# Nanobody variants against a Paenibacillus RNA pyrophosphohydrolase

## The starting design

The target is an RNA pyrophosphohydrolase from Paenibacillus, possibly a single domain of it, and the binder is a 125-residue nanobody. All structures and binding effects described here are computed, and none has been measured.

Target sequence: MEHSDKERQIIVTGGAIIRDQHNRILWQKRADSNDWGLPGGGMHAGETVEETMIREVKEETGLAVISSTLYAVYSGERLKYTYPGGDDVVFVMFIFDAVADLEDKIASDGKTLLFEDDDHESVTFVFYPIEEMNIEQINPAQRPLFEDLSQQDQQQGILRN

Starting nanobody: DVQLVESGGGSVQAGGSLRLSCAASGKTSDILVMGWFRQAPGKEREGVAAGTVKYGRTYYADSVKGRFTVSLDNAENTVYLQMNSLKPEDTALYYCAAIVNYAGGVLRAEYYDYWGQGTQVTVSS

Predicted structure:
Amino acid sequence: MEHSDKERQIIVTGGAIIRDQHNRILWQKRADSNDWGLPGGGMHAGETVEETMIREVKEETGLAVISSTLYAVYSGERLKYTYPGGDDVVFVMFIFDAVADLEDKIASDGKTLLFEDDDHESVTFVFYPIEEMNIEQINPAQRPLFEDLSQQDQQQGILRN
Amino acid sequence: DVQLVESGGGSVQAGGSLRLSCAASGKTSDILVMGWFRQAPGKEREGVAAGTVKYGRTYYADSVKGRFTVSLDNAENTVYLQMNSLKPEDTALYYCAAIVNYAGGVLRAEYYDYWGQGTQVTVSS
């Protein structure tokens, strides 16, 4: 079997920037990888990428997306990733500014997403101010996105690399 | 600025029907949600029904589920409330409202940015 970068699986993903009334962003903390990322996931055949984002947000967080617009598309060398199991991939990440219905979904601390299934203790969702997070905490594939969000630079186009 | 104008209110006997309309004008492209609220004398304003503009999701207060239907006509920037099987406790001033800056629940009045002047619905026995 030949070994090359062309053996990497290309994964198209849809992810969401979801904000609360305090302009904090919903971040997912994974205990197994000990990093943060936005909710989202891989595209299924037959979906649009916007439908992928909506489905993954609902599946992962229980939140219903009520509106969205495309924020950016990330691709290229910085989107290479190796899963803990050894699988090598490269992402094409479609990121949406999404508005979600948060009614009765926030825990009493005012920031943690309420969920009904304790089996997912390895995954926690928290609304966090971006200025309180460090890039070293962010999943490597999403660090370019994190840098852009931290700068709030409006001069960038839709295509990011 | 968004301006909202309700119409269609009136008096009916219990069991009757009414259809409310609310036309939006101004910067309507910013509207994310259009909703209906009501306020009876001596009571707080309460959410009745709402619809999301882009994906067309609808939401209802438990007290009106199965009797009321909200719908949106995005080409006319108009939201409708079809009210069937009306009861005397539905008597209230009905308001149209819009969200352009979403920060919370679609049936919670404090998250609505723009409001109409209201139209009276009176249901007699």

Numbering is sequential along each chain and follows no antibody scheme. The binder's CDR2 lies against the target's E50 and I54, both helical, and the stretch from V65 to S68, with binder Y55 spanning this patch. In CDR3, binder Y102 meets target I66 and V99 to D101, while binder A103 and R108 rest against target Q21 and E103, respectively. Each variant is built on the working design, the best so far, and compared with it.

## CDR2 and the surface around target I66

The first edit is Y to T at position 55, where the tyrosine hydrogen-bonds to target E50 and S68 and lies against E50, I54 and V65 to S67. For this binder, the edit is predicted to hinder binding severely, and it is dropped. The variant has no reliable pose. Threonine, short and branched near the backbone, probably can neither cover the patch nor reach good hydrogen-bonding partners.

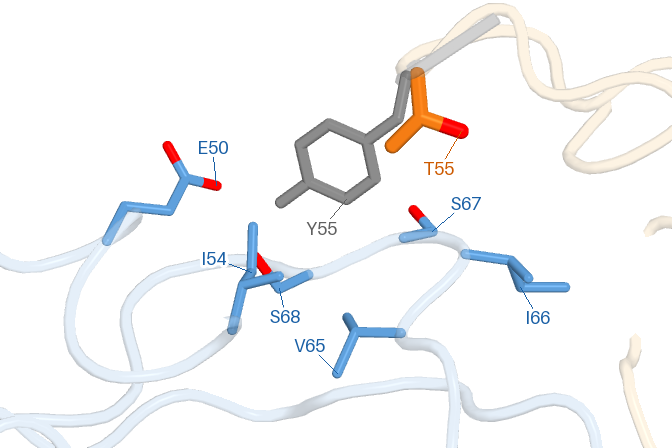
Y to T at position 55, laid onto the earlier pose near target E50, I54 and V65 to S68, with the old side chain gray, the new one orange and target residues blue. Only one of the repeated predictions is pictured each time, with dashes for its possible hydrogen bonds; the text counts only contacts that most of the models share.

The next variant combines Y to N at position 55, R to L at position 57 and G to Y at position 105. Besides the Y55 contacts, these sites supply a hydrogen bond from R57 to the target's V65 backbone and a faint approach of G105 to target D101 and E103. The edits leave the predicted hold on the target tighter, and all are carried forward. N55 hydrogen-bonds to the backbone of target V65 and I66, L57 only grazes the surface, and Y105 lies against target Q21, L102 and E103. Binder Y59 also gains target D101, and binder Y102 gains R19 and D20. Broader CDR3 contact may explain the gain, but no edit is isolated.

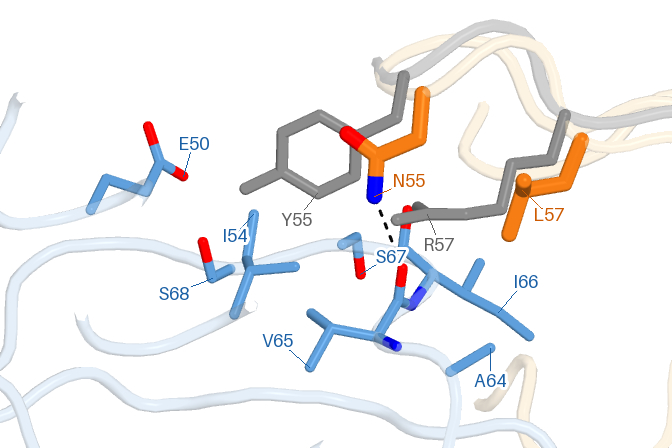
Y to N at position 55 and R to L at position 57, beside target E50, I54 and A64 to S68.

N to G at position 55 replaces the amide bonded to the target's V65 and I66 backbone. As far as predicted binding goes, the edit is highly detrimental and is not kept. No dependable pose emerges. Glycine offers no side chain and makes a loop more flexible, either of which could unsettle CDR2.

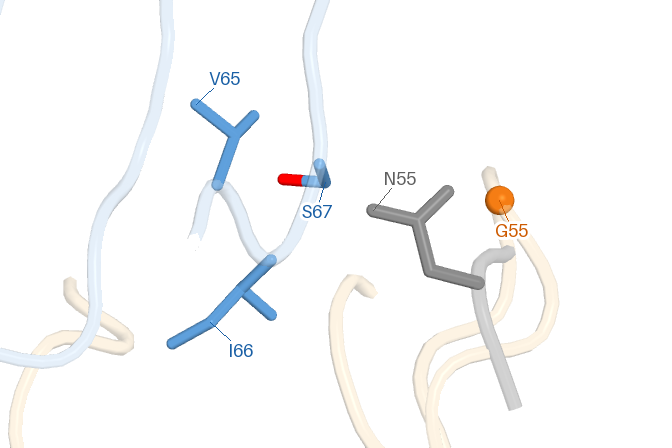
N to G at position 55, beside target V65, I66 and S67.

## Contacts across the CDR loops

Another variant carries V to P at position 33, K to R at position 54 and R to L at position 108. V33 skims target I66, K54 forms a salt bridge with target E50 and bonds to the S68 backbone, and R108 pairs with target E103. Introducing these edits sharply lowers predicted affinity, and they are discarded. The binder's placement becomes uncertain. Leucine cannot form a salt bridge and proline may distort CDR1, but the causes cannot be separated.

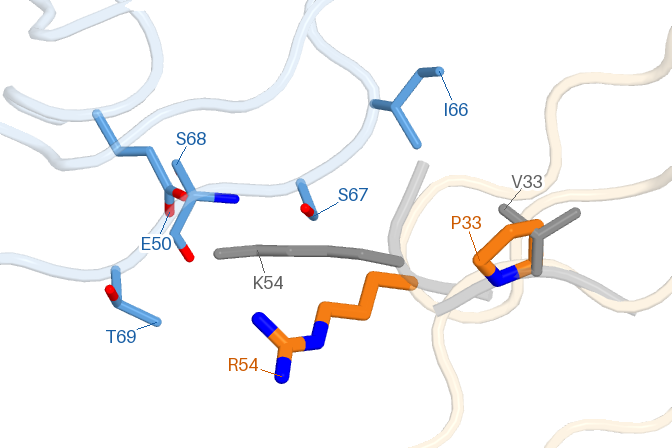
K to R at position 54 and V to P at position 33, laid onto the earlier pose near target E50 and I66 to T69.

T to S at position 52 comes with G to S at position 104. T52 rests against target I66, and G104 makes a backbone-to-backbone hydrogen bond with target L102. The pair is predicted to hinder binding greatly and is set aside. No clear binding arrangement is found. Losing the threonine methyl may weaken contact with I66, or a side chain at 104 may disturb the close backbone approach.

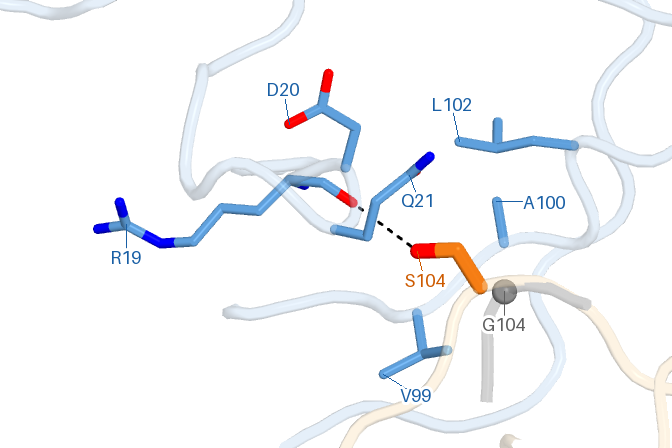
G to S at position 104, near target R19 to Q21, V99, A100 and L102.

The following variant has L to I at position 32 and Y to F at position 102. L32 brushes target S67, while Y102 lies against target D20 and Q21 and hydrogen-bonds to the R19 and Q21 backbone. The modelled hold becomes tighter, and both edits join the working design. F102 keeps the ring contacts without the hydrogen bonds, and I32 remains peripheral. Binder N55 gains contact with target I66, while binder Y105 loses Q21. The hydroxyl appears dispensable, although these contacts do not clearly explain the improvement.

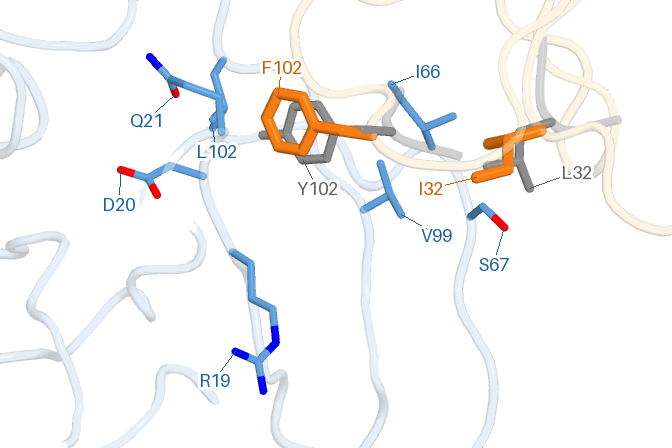
Y to F at position 102 and L to I at position 32, near target R19 to Q21, I66 and S67.

## Position 55 and the target's V65 to S67 stretch

N to D at position 55 alters a residue that touches target I66 and bonds to the V65 and I66 backbone. For predicted binding, this edit is strongly detrimental, and it is rejected. The variant cannot be placed with confidence. Aspartate has nearly the same shape but cannot donate hydrogen bonds to backbone carbonyls, and its negative charge may be unwelcome near target E50.

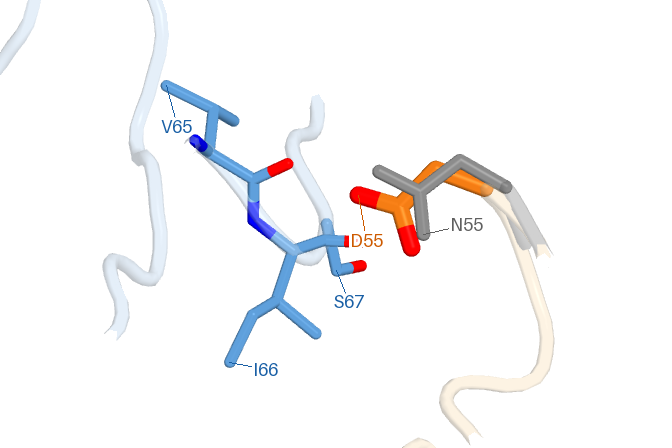
N to D at position 55, laid onto the earlier pose beside target V65, I66 and S67.

N to F at position 55 replaces the same asparagine, with its backbone bonds and I66 contact. Introducing it raises predicted affinity, and the working design now carries F55. The ring covers target E50, I54, V65, I66 and S67, much as the original tyrosine does, and binder L57 now settles against I66. Burying this partly nonpolar patch probably outweighs the lost hydrogen bonds.

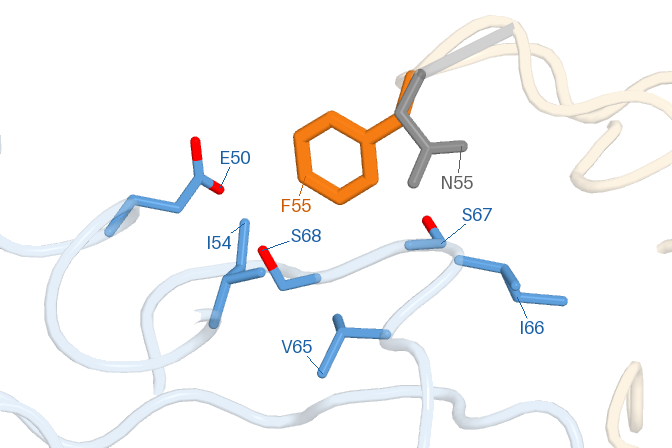
N to F at position 55, beside target E50, I54 and V65 to S68.

## CDR3 and the flanking contacts

F to H at position 102 is paired with Y to N at position 105. F102 lies against target D20 and Q21, and Y105 against target L102 and E103. Together the edits are expected to hinder binding markedly, and neither is kept. H102 retains only Q21, while N105 touches target E103 and hydrogen-bonds to its backbone and to D104. Binder I32 gains target S67 and V99, but binder R108 loses its salt bridge. The new polar bonds seem not to repay the lost ring contacts and charge pair.

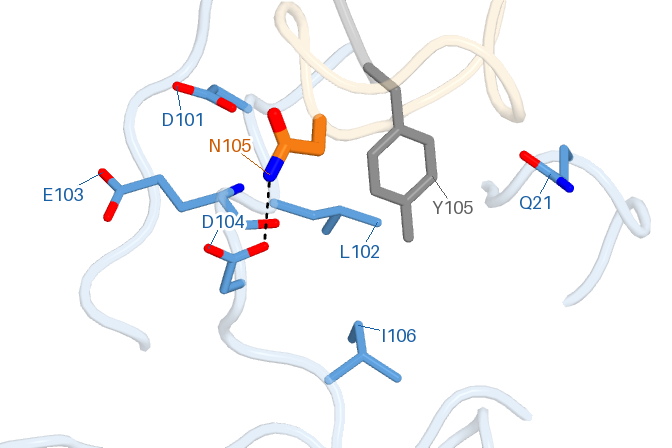
Y to N at position 105, near target Q21, D101 to D104 and I106.

F to V at position 55 exchanges the ring covering target E50, I54 and V65 to S67 for a smaller nonpolar group. This leaves the predicted hold far looser, so F55 stays. Valine reaches only I66. Hydrophobicity alone appears insufficient: like threonine, valine is short and branched, with neither the ring's reach nor asparagine's amide.

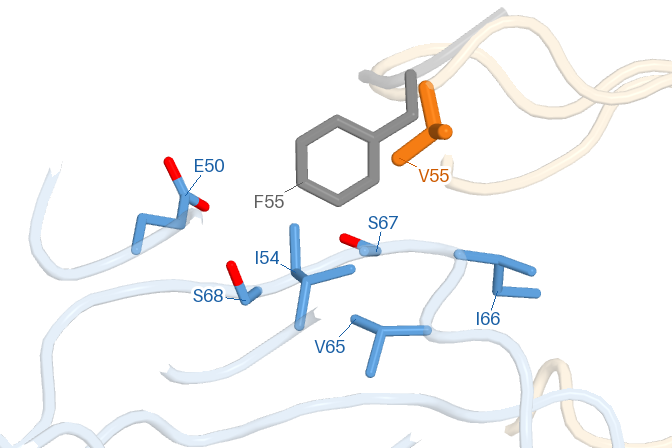
F to V at position 55, beside target E50, I54 and V65 to S68.

Y to R at position 105 accompanies Y to F at position 111. Y105 contacts target L102 and E103, and Y111 contacts target Q21. In terms of modelled binding, the pair is very detrimental and is dropped. R105 forms a salt bridge with E103 but gives up L102, while F111 keeps Q21. Binder F102 gains target R19, and binder Y59 loses D101. An exposed charge pair may be a poor substitute for a ring against L102, though the missing hydroxyl at 111 could also matter.

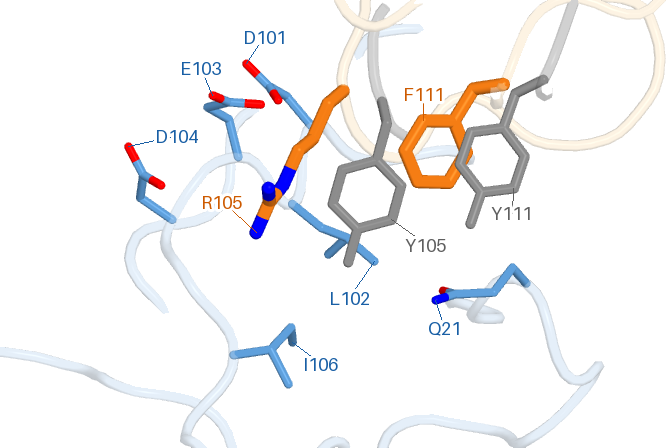
Y to R at position 105 and Y to F at position 111, near target Q21 and D101 to D104.

Another variant joins K to R at position 54, Y to R at position 105 and A to T at position 109. K54 engages target E50 and S68, Y105 meets target L102 and E103, and A109 has no lasting target contact. Introducing the set lowers predicted affinity steeply, and it is not retained. No trustworthy pose results. Each arginine has appeared in an earlier unfavorable variant, making both suspect without establishing either as the cause.

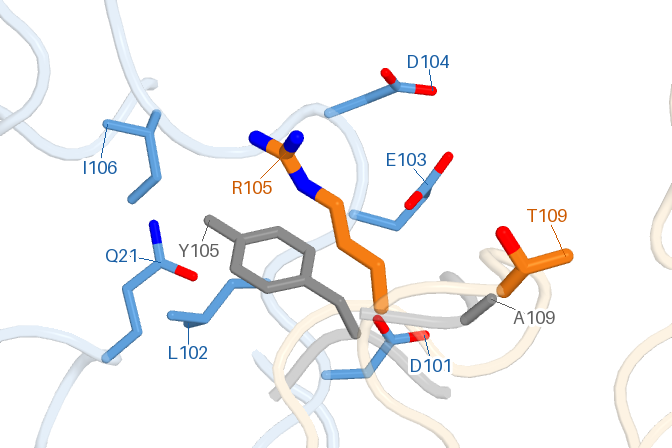
Y to R at position 105 and A to T at position 109, near target Q21 and D101 to D104.

K to D at position 54 and F to T at position 102 alter the partner of target E50 and S68 and the ring against target D20 and Q21. They are predicted to hinder binding substantially and are discarded. D54 bonds to target S67 and the S68 backbone, but the salt bridge is gone, and T102 only skims target R19, D20 and V99. Binder I32 gains S67 and V99. Charge reversal near E50 and the missing ring are both plausible causes.

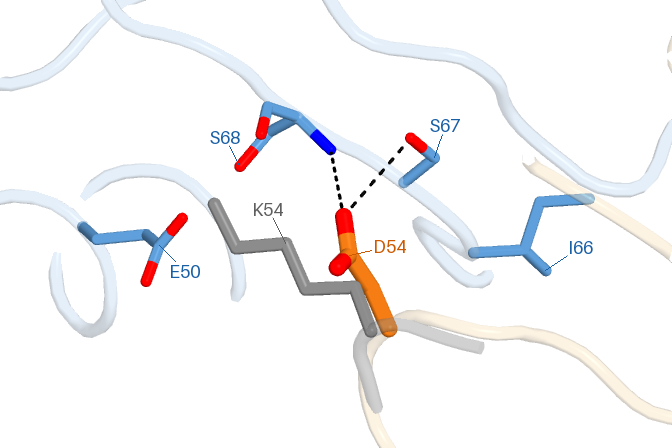
K to D at position 54, beside target E50 and I66 to S68.

V to I at position 33, Y to R at position 59 and F to L at position 102 come together. V33 grazes target I66, Y59 rests against target D101, and F102 against D20 and Q21. The computed hold is much looser, and the working design stands. I33 stays marginal, R59 forms a salt bridge with D101 and touches E103, and the binder's new L102 meets target V99 instead of D20 and Q21. The added charge pair may not compensate for the lost aromatic contacts.

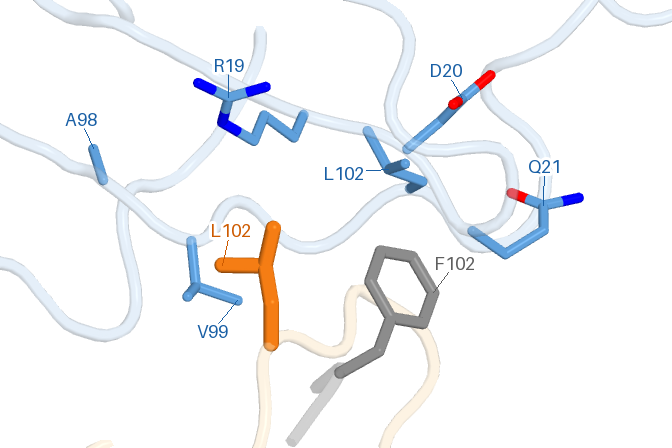
F to L at position 102, near target R19 to Q21, A98 and V99.

I to T at position 32 is combined with Y to H at position 105. I32 lightly contacts target S67, while Y105 lies against target L102 and E103. For expected binding, the combination is severely detrimental and is dropped. Its pose is unresolved. The smaller, more polar histidine may suit L102 poorly, or threonine may support CDR1 less well.

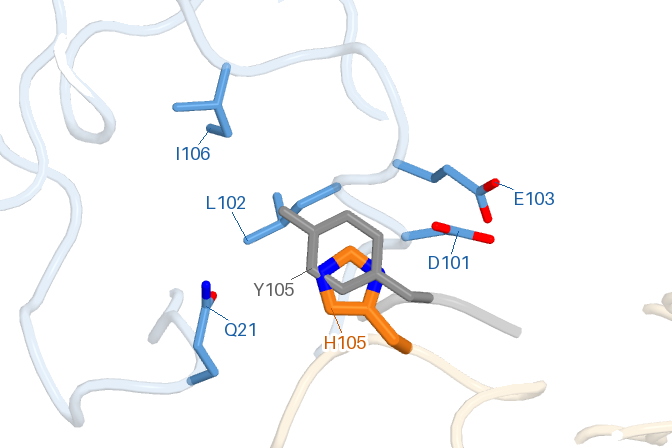
Y to H at position 105, near target Q21, D101 to E103 and I106.

Y to K at position 105 and V to W at position 106 change the ring against target L102 and E103 and a valine that just reaches target I66. Introducing them greatly lowers modelled affinity, and neither is adopted. There is no convincing pose. Lysine lacks a flat contact surface, and tryptophan may crowd the interface.

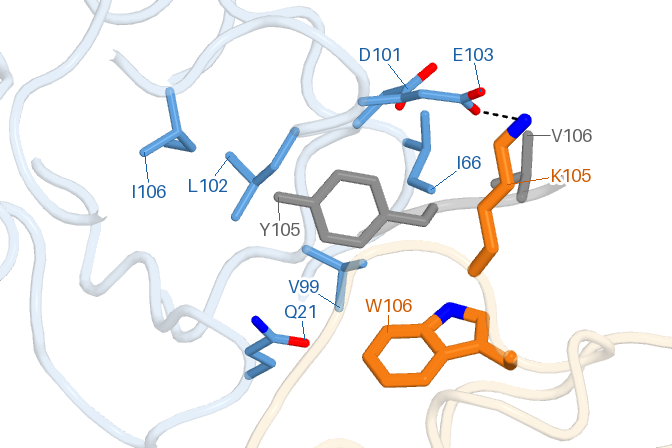
Y to K at position 105 and V to W at position 106, near target Q21, I66 and D101 to E103.

F to Y at position 102 and Y to G at position 105 restore the starting residues at the sites facing target D20 and Q21, and L102 and E103. The pair is predicted to hinder binding heavily and is not kept. Y102 holds D20 and Q21 and adds target L102, but G105 makes only glancing contact. Binder G104 shifts its backbone bond from target L102 to E103, and binder L57 and Y59 lose I66 and D101. Since tyrosine at 102 is tolerated earlier, the missing ring at 105 is the likelier cause, though it is not isolated.

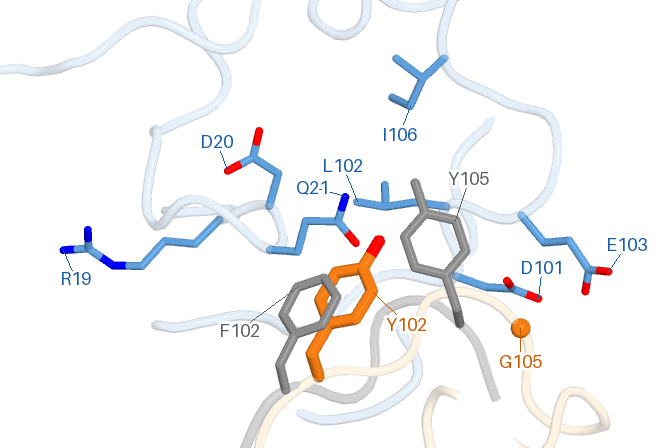
F to Y at position 102 and Y to G at position 105, near target R19 to Q21 and D101 to E103.

## The final design

The best design carries L to I at position 32, Y to F at positions 55 and 102, R to L at position 57 and G to Y at position 105. It is predicted to bind far better than the start, with a confidently modelled interface.

Final nanobody: DVQLVESGGGSVQAGGSLRLSCAASGKTSDIIVMGWFRQAPGKEREGVAAGTVKFGLTYYADSVKGRFTVSLDNAENTVYLQMNSLKPEDTALYYCAAIVNFAGYVLRAEYYDYWGQGTQVTVSS

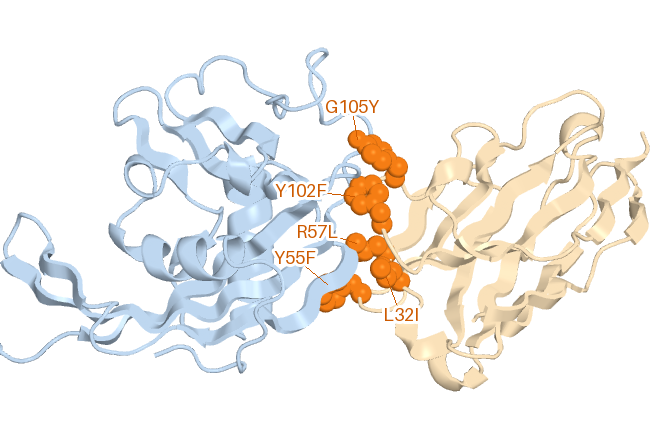
The final complex, with the target pale blue, the binder pale orange and side chains that differ from the start as orange spheres.

## What the target wants

The predictions favor a broad nonpolar ring at binder position 55, covering target E50, I54 and V65 to S67, with binder T52 and L57 also against I66. This preference is the best supported, because single edits test it. Asparagine is a weaker alternative, while glycine, aspartate, threonine and valine are best avoided.

In CDR3, the favored design places F102 against target D20 and Q21, Y105 against L102 and E103, and Y111 against Q21, with G104 bonded to the target's L102 backbone. Acidic target residues meet binder K54 at E50, R108 at E103 and Y59 at D101. Evidence for these positions comes from combined edits and is less certain. On that evidence, the predictions favor keeping both salt bridges and the glycine, and avoiding small, aliphatic or charged replacements for the rings at 102 and 105, as well as histidine, even where a replacement adds a hydrogen bond or salt bridge.